# A minibinder against a Cytophagales carboxyltransferase domain-containing protein

The target is a carboxyltransferase domain-containing protein from Cytophagales, possibly a single domain of it.

Target sequence: MKGLFTLSILSEKAICVFLNKEIGLEAHREVLKLKETIESQKWPWLLETVPAYNSLGIFVDISFFESNTSLLIFFENWFSENIIDVNDASFPKTLIKSIPIKYDGVDLSFVSNYCKIPVNEVIAIHSQAVYTVAMIGFLPGFPYLLGMDERIFVPRKSTPRLKVAKGSVGIGGFQTGIYPSESPGGWQIIGTTALELFDLENLSYLSIGDKVKFKPI

Starting binder sequence: SAKEFVEEIIEEVSKALLEALKNPSKIEHLKEVVKNLKEKFERLKSSFSPDFQKEMERYFFRTEVLLSL

Co-folded model of the target and the binder:
């Protein structure tokens, strides 16, 4: 049990649980299962569980605990006393969010040449997959999507762009994602979307665990 | 305001991120920038809506996880 997770203090009212596993879909599914298991306990002091790749942030009403050290000890004991079954044979019904995309990115031919796959096939591979939002960070609303077919993995650019336009869709290593605002970046840009990923009224459009699919337009 | 704070995050994180992308030894500067923004958020927290507070708590947690990678 302990070798499966590493726990640490995150703040006065929060701890972080790290899954001792490489970032990927399997680890992320295990984190989402852990989140579900913790929420099922119905603890009245539990405010929020926040997944991020292979990690889970647990935020509480600290008034129920003497300190964040007491919170950490509670979870260390809870994990030592409980077996977390991360294997799930069930297939939950999940709505897939559609992201309209124009495959007009300046790096699309680079991806094609690097992968030795025609541009139309790169587009087909990228758009046919169903992705999972595994992380949202660095910039507010910036989603990191897992589930891309390895045939279109490409490295980040050796020299990052100074300004990547808002709405740019890119590939970087094993991940794809969408720039929610203009920023520097090193991902290979394959397309653009007009979808708003973050705004002050609705905040982040996507949530960790969401299923998404790109729809060519 | 929440708008001004989000714009500050984008500006400051983007500047530090560019430096870290060019030179990985600059990652410690990016970590410090994020730490300072988090401290500013905590000082201003009560002036933000509850939903925005929650969004920013998620943002800082996730960004700190990214920086630990």
């Amino acid at each position: 049990m302990k070798g499966l997770f590493t726990l640490s203090i995150l703040s006065e009212k929060a701890i972080c649980v790290f899954l001792n596993k490489e970032i990927g879909l399997e680890a992320h599914r295990e984190v989402l299962k852990l989140k579900e298991t913790i929420e099922s306990q119905k603890w009245p002091w539990l405010l929020e569980t926040v997944p991020a790749y292979n990690s889970l942030g647990i935020f509480v009403d600290i008034s129920f605990f003497e300190s964040n050290t007491s919170l950490l000890i509670f979870f260390e004991n809870w994990f030592s006393e409980n077996i977390i079954d991360v294997n799930d044979a069930s297939f939950p019904k999940t709505l897939i969010k559609s992201i309209p995309i124009k495959y007009d990115g300046v790096d699309l031919s680079f991806v094609s040449n690097y992968c030795k796959i025609p541009v139309n096939e790169v587009i087909a591979i990228h758009s046919q997959a169903v992705y999972t939002v595994a992380m949202i960070g660095f910039l507010p609303g910036f989603p990191y999507l897992l589930g891309m077919d390895e045939r279109i993995f490409v490295p980040r650019k050796s020299t990052p762009r100074l300004k990547v336009a808002k709405g740019s869709v890119g590939i970087g290593g094993f991940q794809t994602g969408i720039y929610p605002s203009e920023s520097p970046g090193g991902w290979q840009i394959i397309g653009t979307t007009a979808l708003e990923l973050f705004d002050l009224e609705n905040l982040s459009y996507l949530s960790i665990g969401d299923k998404v699919k790109f729809k060519p337009i | 305001s929440a708008k001004e704070f989000v714009e500050e995050i984008i500006e400051e994180v983007s500047k530090a991120l560019l430096e870290a992308l060019k030179n990985p030894s600059k990652i410690e500067h990016l970590k410090e920038v994020v730490k300072n923004l988090k401290e500013k958020f905590e000082r201003l927290k009560s002036s933000f809506s509850p939903d925005f507070q929650k969004e920013m708590e998620r943002y800082f947690f996730r960004t700190e996880v990214l920086l630990s990678l």

Every binding outcome here is calculated from a predicted structure, so neither structures nor outcomes are measurements.

## The nonpolar face of helix 3

Round 1 introduces p.Phe61Glu into helix 3 of the binder, and predicted affinity falls sharply. The phenylalanine ring lies against the target's strand residues Leu10, Cys16, Val50, Ala52 and Gly57. Glutamate instead meets the target's Phe59 and Glu48, bringing two negative charges together. Lost nonpolar packing and charge repulsion probably both contribute.

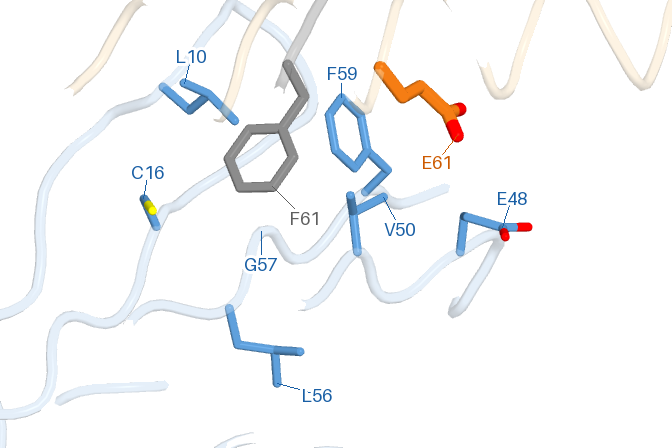
The p.Phe61Glu site, with the old side chain in gray, the new one in orange and target residues, including Leu10, Glu48, Val50 and Phe59, in blue. These views use one predicted model apiece and draw its polar contacts as dashes; the text goes by what most predictions agree on, which may be fewer bonds.

In round 2, p.Leu66Tyr, farther along the same helix, gives a poorer predicted binder. Leucine fits among the target's Tyr53, Met135, Gly137, Phe138 and Tyr144. Tyrosine, although larger, loses touch with Gly137 and Tyr144, which suggests that a flat, rigid ring follows this surface less well than a branched aliphatic chain.

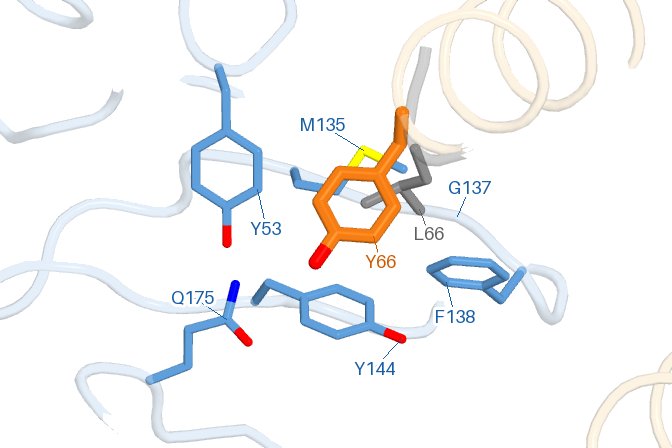
The substitution p.Leu66Tyr among target residues Tyr53, Met135, Gly137, Phe138 and Tyr144.

## Helix 1 at the loops, helix 3 at the strands

Round 3 places p.Ile10Ser in helix 1 and is strongly disfavored by the calculation. Isoleucine rests against Ser181 in a target loop, whereas serine only grazes that residue and the target's Leu139 and Pro140. The small polar side chain presumably leaves this space poorly filled.

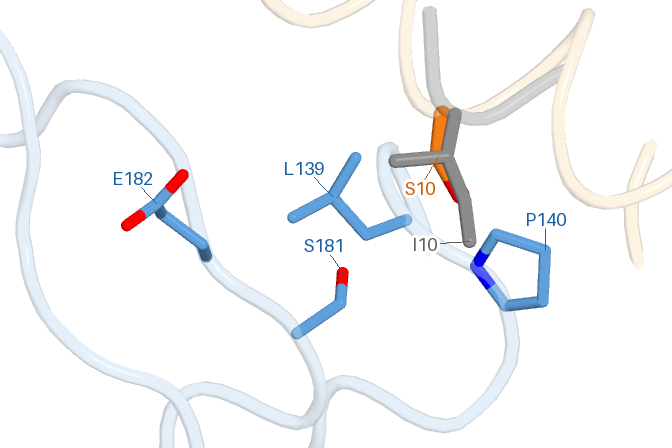
A view of p.Ile10Ser with the target's Leu139, Pro140, Ser181 and Glu182.

The predicted effect of p.Phe61Gly, in round 4, is negative. With the ring gone, this position makes only glancing contact with the target's Val50 and Phe59. Binder Val65 gains contact with Val50, while binder Leu66 parts from target Tyr53. The penalty is smaller than with glutamate, perhaps in part because glycine brings no charge toward target Glu48.

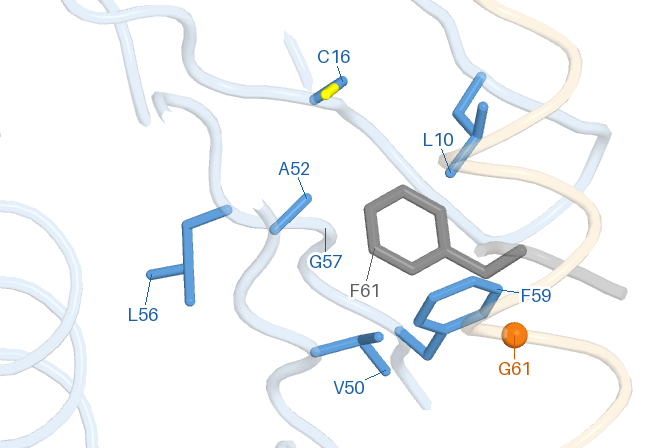
The site of p.Phe61Gly, facing target residues Leu10, Cys16, Val50, Ala52 and Phe59.

Round 5 combines p.Ser14Gly and p.Leu21Met in helix 1, and predicted affinity rises. Glycine gives up most of serine's contact with target Pro184. Methionine reaches that proline while retaining leucine's contacts with target Pro160 and Gly185, and binder Val13 and Leu17 now meet target Phe138. A smaller residue at position 14 and a flexible one at 21 may let the helix settle against the loops, but neither can be credited alone. Both are carried forward in the best design so far.

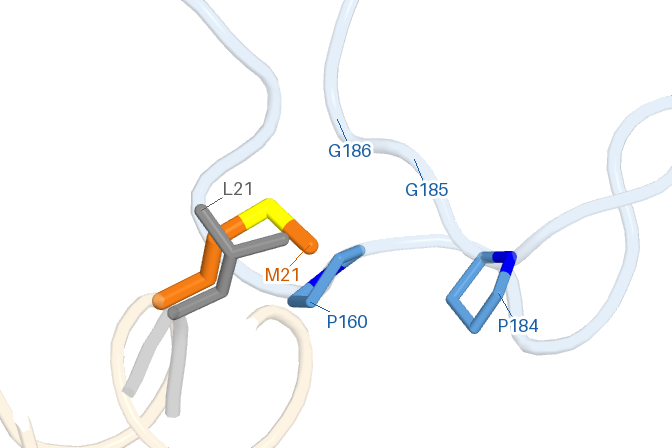
The substitution p.Leu21Met beside the target's Pro160, Pro184, Gly185 and Gly186.

With p.Phe61Val in round 6, the design is much less likely to bind, by the model. Valine touches the target's Leu10, Val50 and Phe59 but misses Cys16, Ala52, Leu56 and Gly57, all of which the ring reaches in the best design so far. Nonpolar character alone appears insufficient. Reach does not explain why valine costs more than glycine does in the starting design, though its β-branched shape may sit awkwardly here.

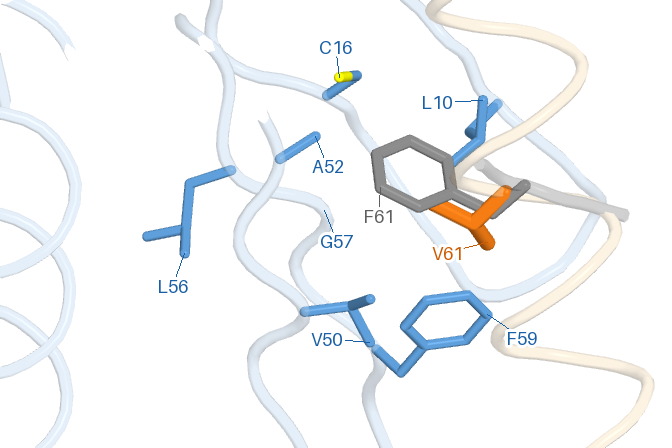
A view of p.Phe61Val with target residues Leu10, Cys16, Val50, Leu56 and Phe59.

Round 7 pairs p.Glu55Gln with p.Phe61Leu in helix 3, yielding a far poorer predicted binder. Glu55 lies against the target's Phe198 and Leu203 and hydrogen-bonds to its Ser204; glutamine keeps only the Leu203 contact. Leucine at position 61 has the same reduced set of partners as valine. The result fits a preference for the aromatic ring, although the lost hydrogen bond may share the blame.

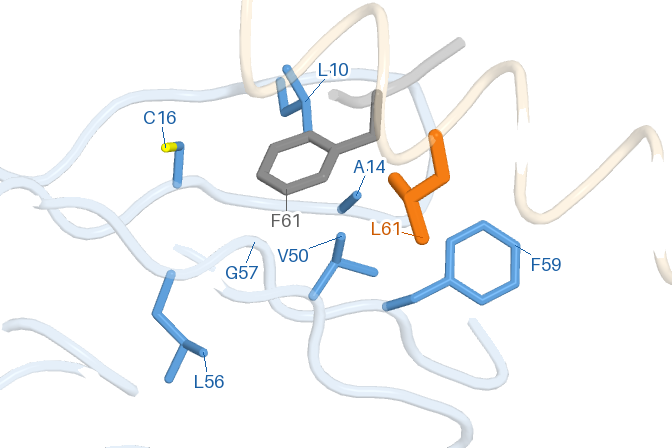
The p.Phe61Leu site, with the target's Leu10, Cys16, Val50, Gly57 and Phe59.

In round 8, p.Leu18Phe in helix 1 accompanies p.Arg58Ile in helix 3, and the predicted effect is strongly negative. Phenylalanine keeps leucine's contacts with the target's Pro160, Leu162 and Pro184 and adds Arg161. Isoleucine still touches target Val50 but cannot reproduce arginine's salt bridge to target Glu48, which pairs with binder Lys54 instead. That replacement bridge may be inadequate, or the ring too bulky for the loops; the two effects are not separated.

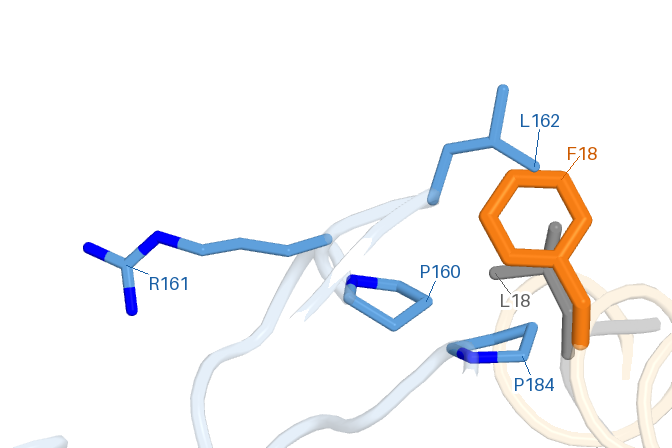
The substitution p.Leu18Phe against target residues Pro160, Arg161, Leu162 and Pro184.

Round 9 makes the substitution p.Ile10Leu, and predicted affinity falls steeply. Leucine retains the contact with target Ser181 and even adds target Leu139, yet binder Val13 and Leu17 both lose contact with target Phe138. Since the two side chains are isomers, shape is the likely cause: moving the branch point may alter how the rest of helix 1 sits.

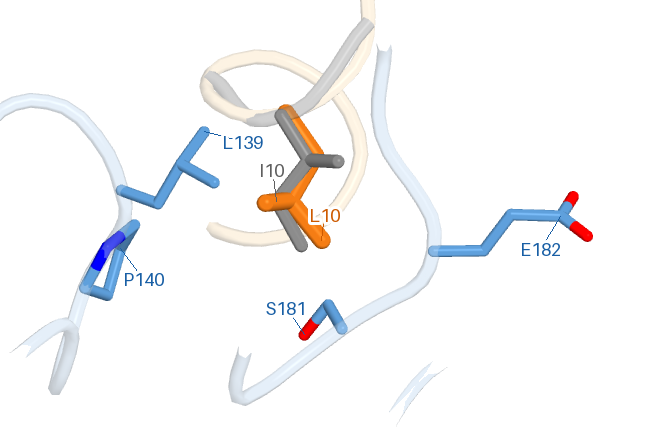
A view of p.Ile10Leu near the target's Leu139, Pro140, Ser181 and Glu182.

## The charged residues of helix 3 and their neighbors

The calculation disfavors round 10, which joins p.Asp51Pro and p.Arg62Met. Binder position 51 only brushes target Leu203, before and after. Methionine keeps Arg62's contacts with the target's Ala52, Met135, Ile136 and Ile208 and adds Val50 and Pro51, but the hydrogen bond to the backbone of target Pro51 disappears. Binder Ile10, Leu17 and Phe61 also lose some packing. Either the loss of arginine or proline's constraint on the binder backbone could be responsible.

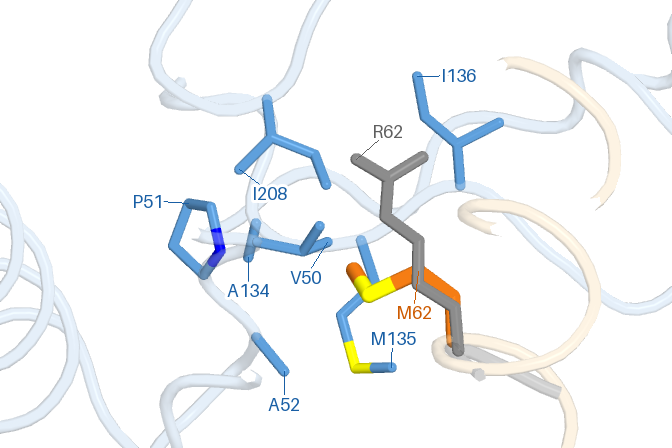
The p.Arg62Met site among target residues Val50, Pro51, Met135, Ile136 and Ile208.

Predicted affinity is essentially unchanged by p.Phe52Leu in round 11. Phenylalanine skims the target's Leu200 and Leu203, while leucine sits more firmly against Leu200. The added contact seems to count for little, and the substitution is not retained.

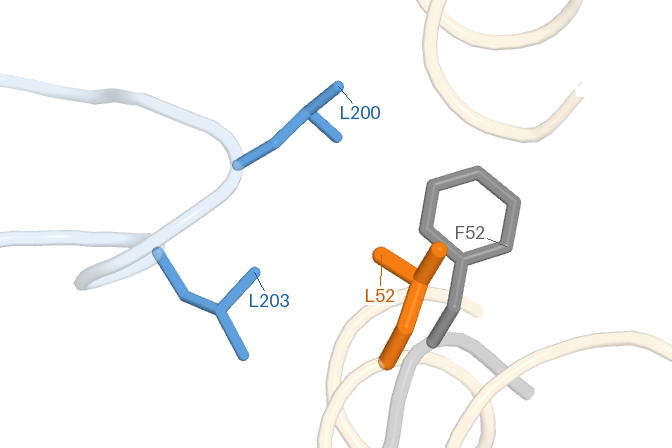
The substitution p.Phe52Leu next to the target's Leu200 and Leu203.

Round 12 brings together p.Ile10Val and p.Phe52Asp; by the model, this design is far less likely to bind. The binder cannot be placed reliably on the target, so its new contacts are unknown. Valine shortens the side chain that meets target Ser181, and aspartate introduces a charge where phenylalanine borders target Leu200 and Leu203. Either could plausibly do harm.

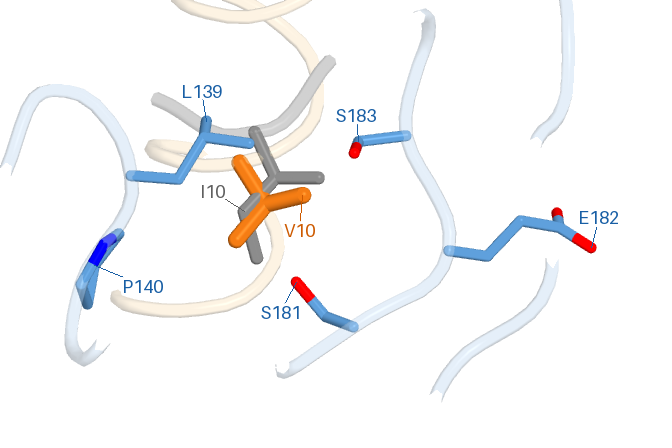
The site of p.Ile10Val, with target residues Leu139, Pro140, Ser181, Glu182 and Ser183.

In round 13, p.Arg58Glu has a negative predicted effect. Contact with target Val50 survives, but the salt bridge to target Glu48 gives way to neighboring negative charges. Binder Phe61, Leu66 and Leu69 also lose contact with the target's Ala52, Tyr144 and Tyr53, respectively. Made on its own, this substitution supports a role for charge complementarity more directly than round 8 does.

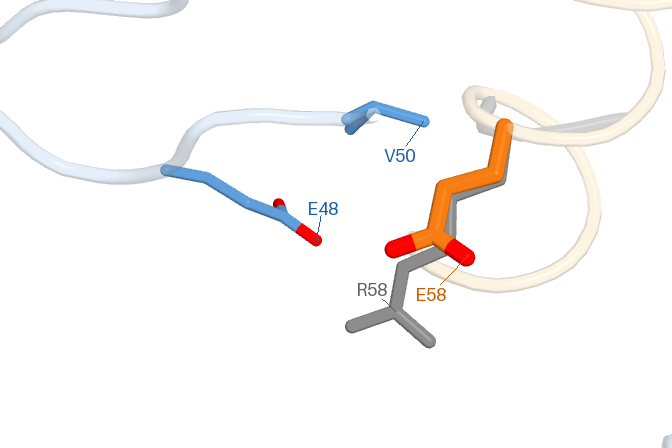
A view of p.Arg58Glu opposite the target's Glu48 and Val50.

Round 14 introduces p.Glu57Thr and gives a better predicted binder. Glu57 forms a salt bridge with target Lys13 in the starting design but hardly reaches it in the best design so far. Threonine leans against target Phe59 instead, apparently trading a marginal charge interaction for useful packing. Binder Arg62 loses its hydrogen bond to the backbone of target Pro51, which suggests that this bond is dispensable. The substitution is carried forward.

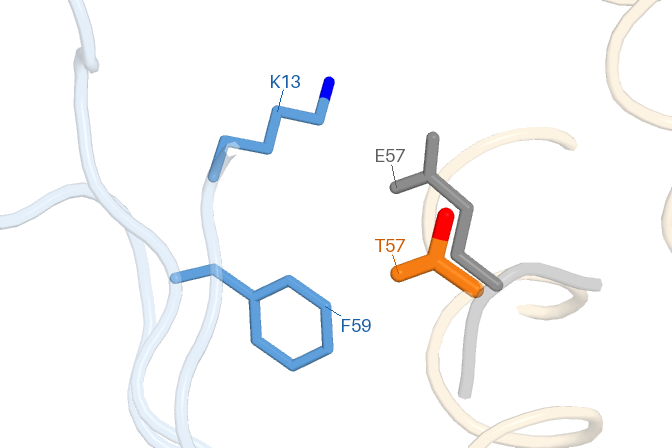
The p.Glu57Thr site, with target residues Lys13 and Phe59.

With p.Val65Ile in round 15, the predicted effect is about neutral. Both side chains touch the target's Ala52 and Met135, and isoleucine exchanges target Ser55 for target Phe18. The hydrogen bond from binder Arg62 returns, while binder Phe61 loses target Leu56. These gains and losses may cancel, and valine stays.

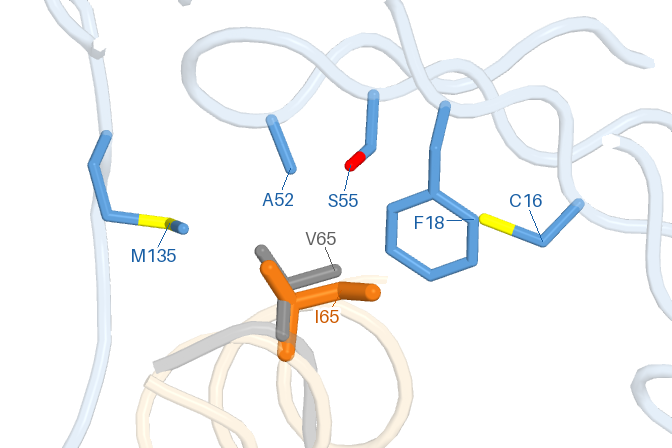
The substitution p.Val65Ile among the target's Cys16, Phe18, Ala52, Ser55 and Met135.

## The interface as a whole

The best design overall comes from round 14 and carries p.Ser14Gly, p.Leu21Met and p.Glu57Thr. It is a far better predicted binder than the starting design, and its interface is modelled with confidence.

Final binder sequence: SAKEFVEEIIEEVGKALLEAMKNPSKIEHLKEVVKNLKEKFERLKSSFSPDFQKEMTRYFFRTEVLLSL

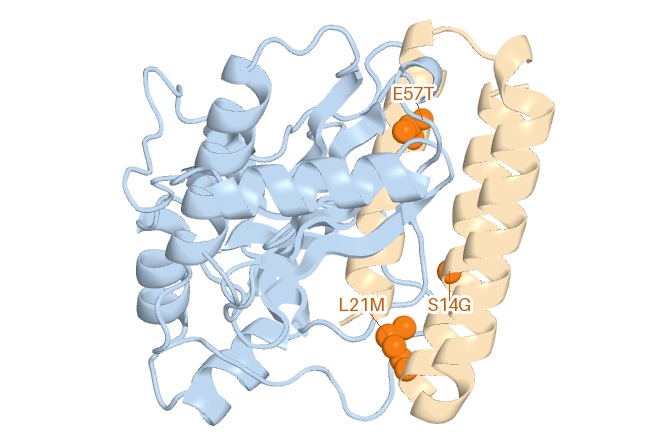
The final complex, with the target in pale blue, the binder in pale orange and the side chains that differ from the start as orange spheres.

The predictions favor two nonpolar side chains of particular shape: binder Phe61, spread across the target's strands, and binder Ile10, beside target Ser181. Around target Phe138 they favor leucine over tyrosine at binder position 66. Binder Tyr59 and Thr63 hydrogen-bond to the backbone of Phe138, although neither is tested by substitution.

Elsewhere on the binder, the calculation prefers Arg58 opposite target Glu48, threonine over glutamate at 57 beside target Phe59, and the combination of small Gly14 and flexible Met21 near target Pro184. Keeping binder Leu18, Glu55 and Arg62 is prudent, though the evidence comes only from paired substitutions. Binder positions 52 and 65 tolerate the nonpolar exchanges tried.

The changes to avoid, by the model, are a smaller or acidic residue at binder position 61, a polar or differently branched one at 10, and a negative charge facing target Glu48.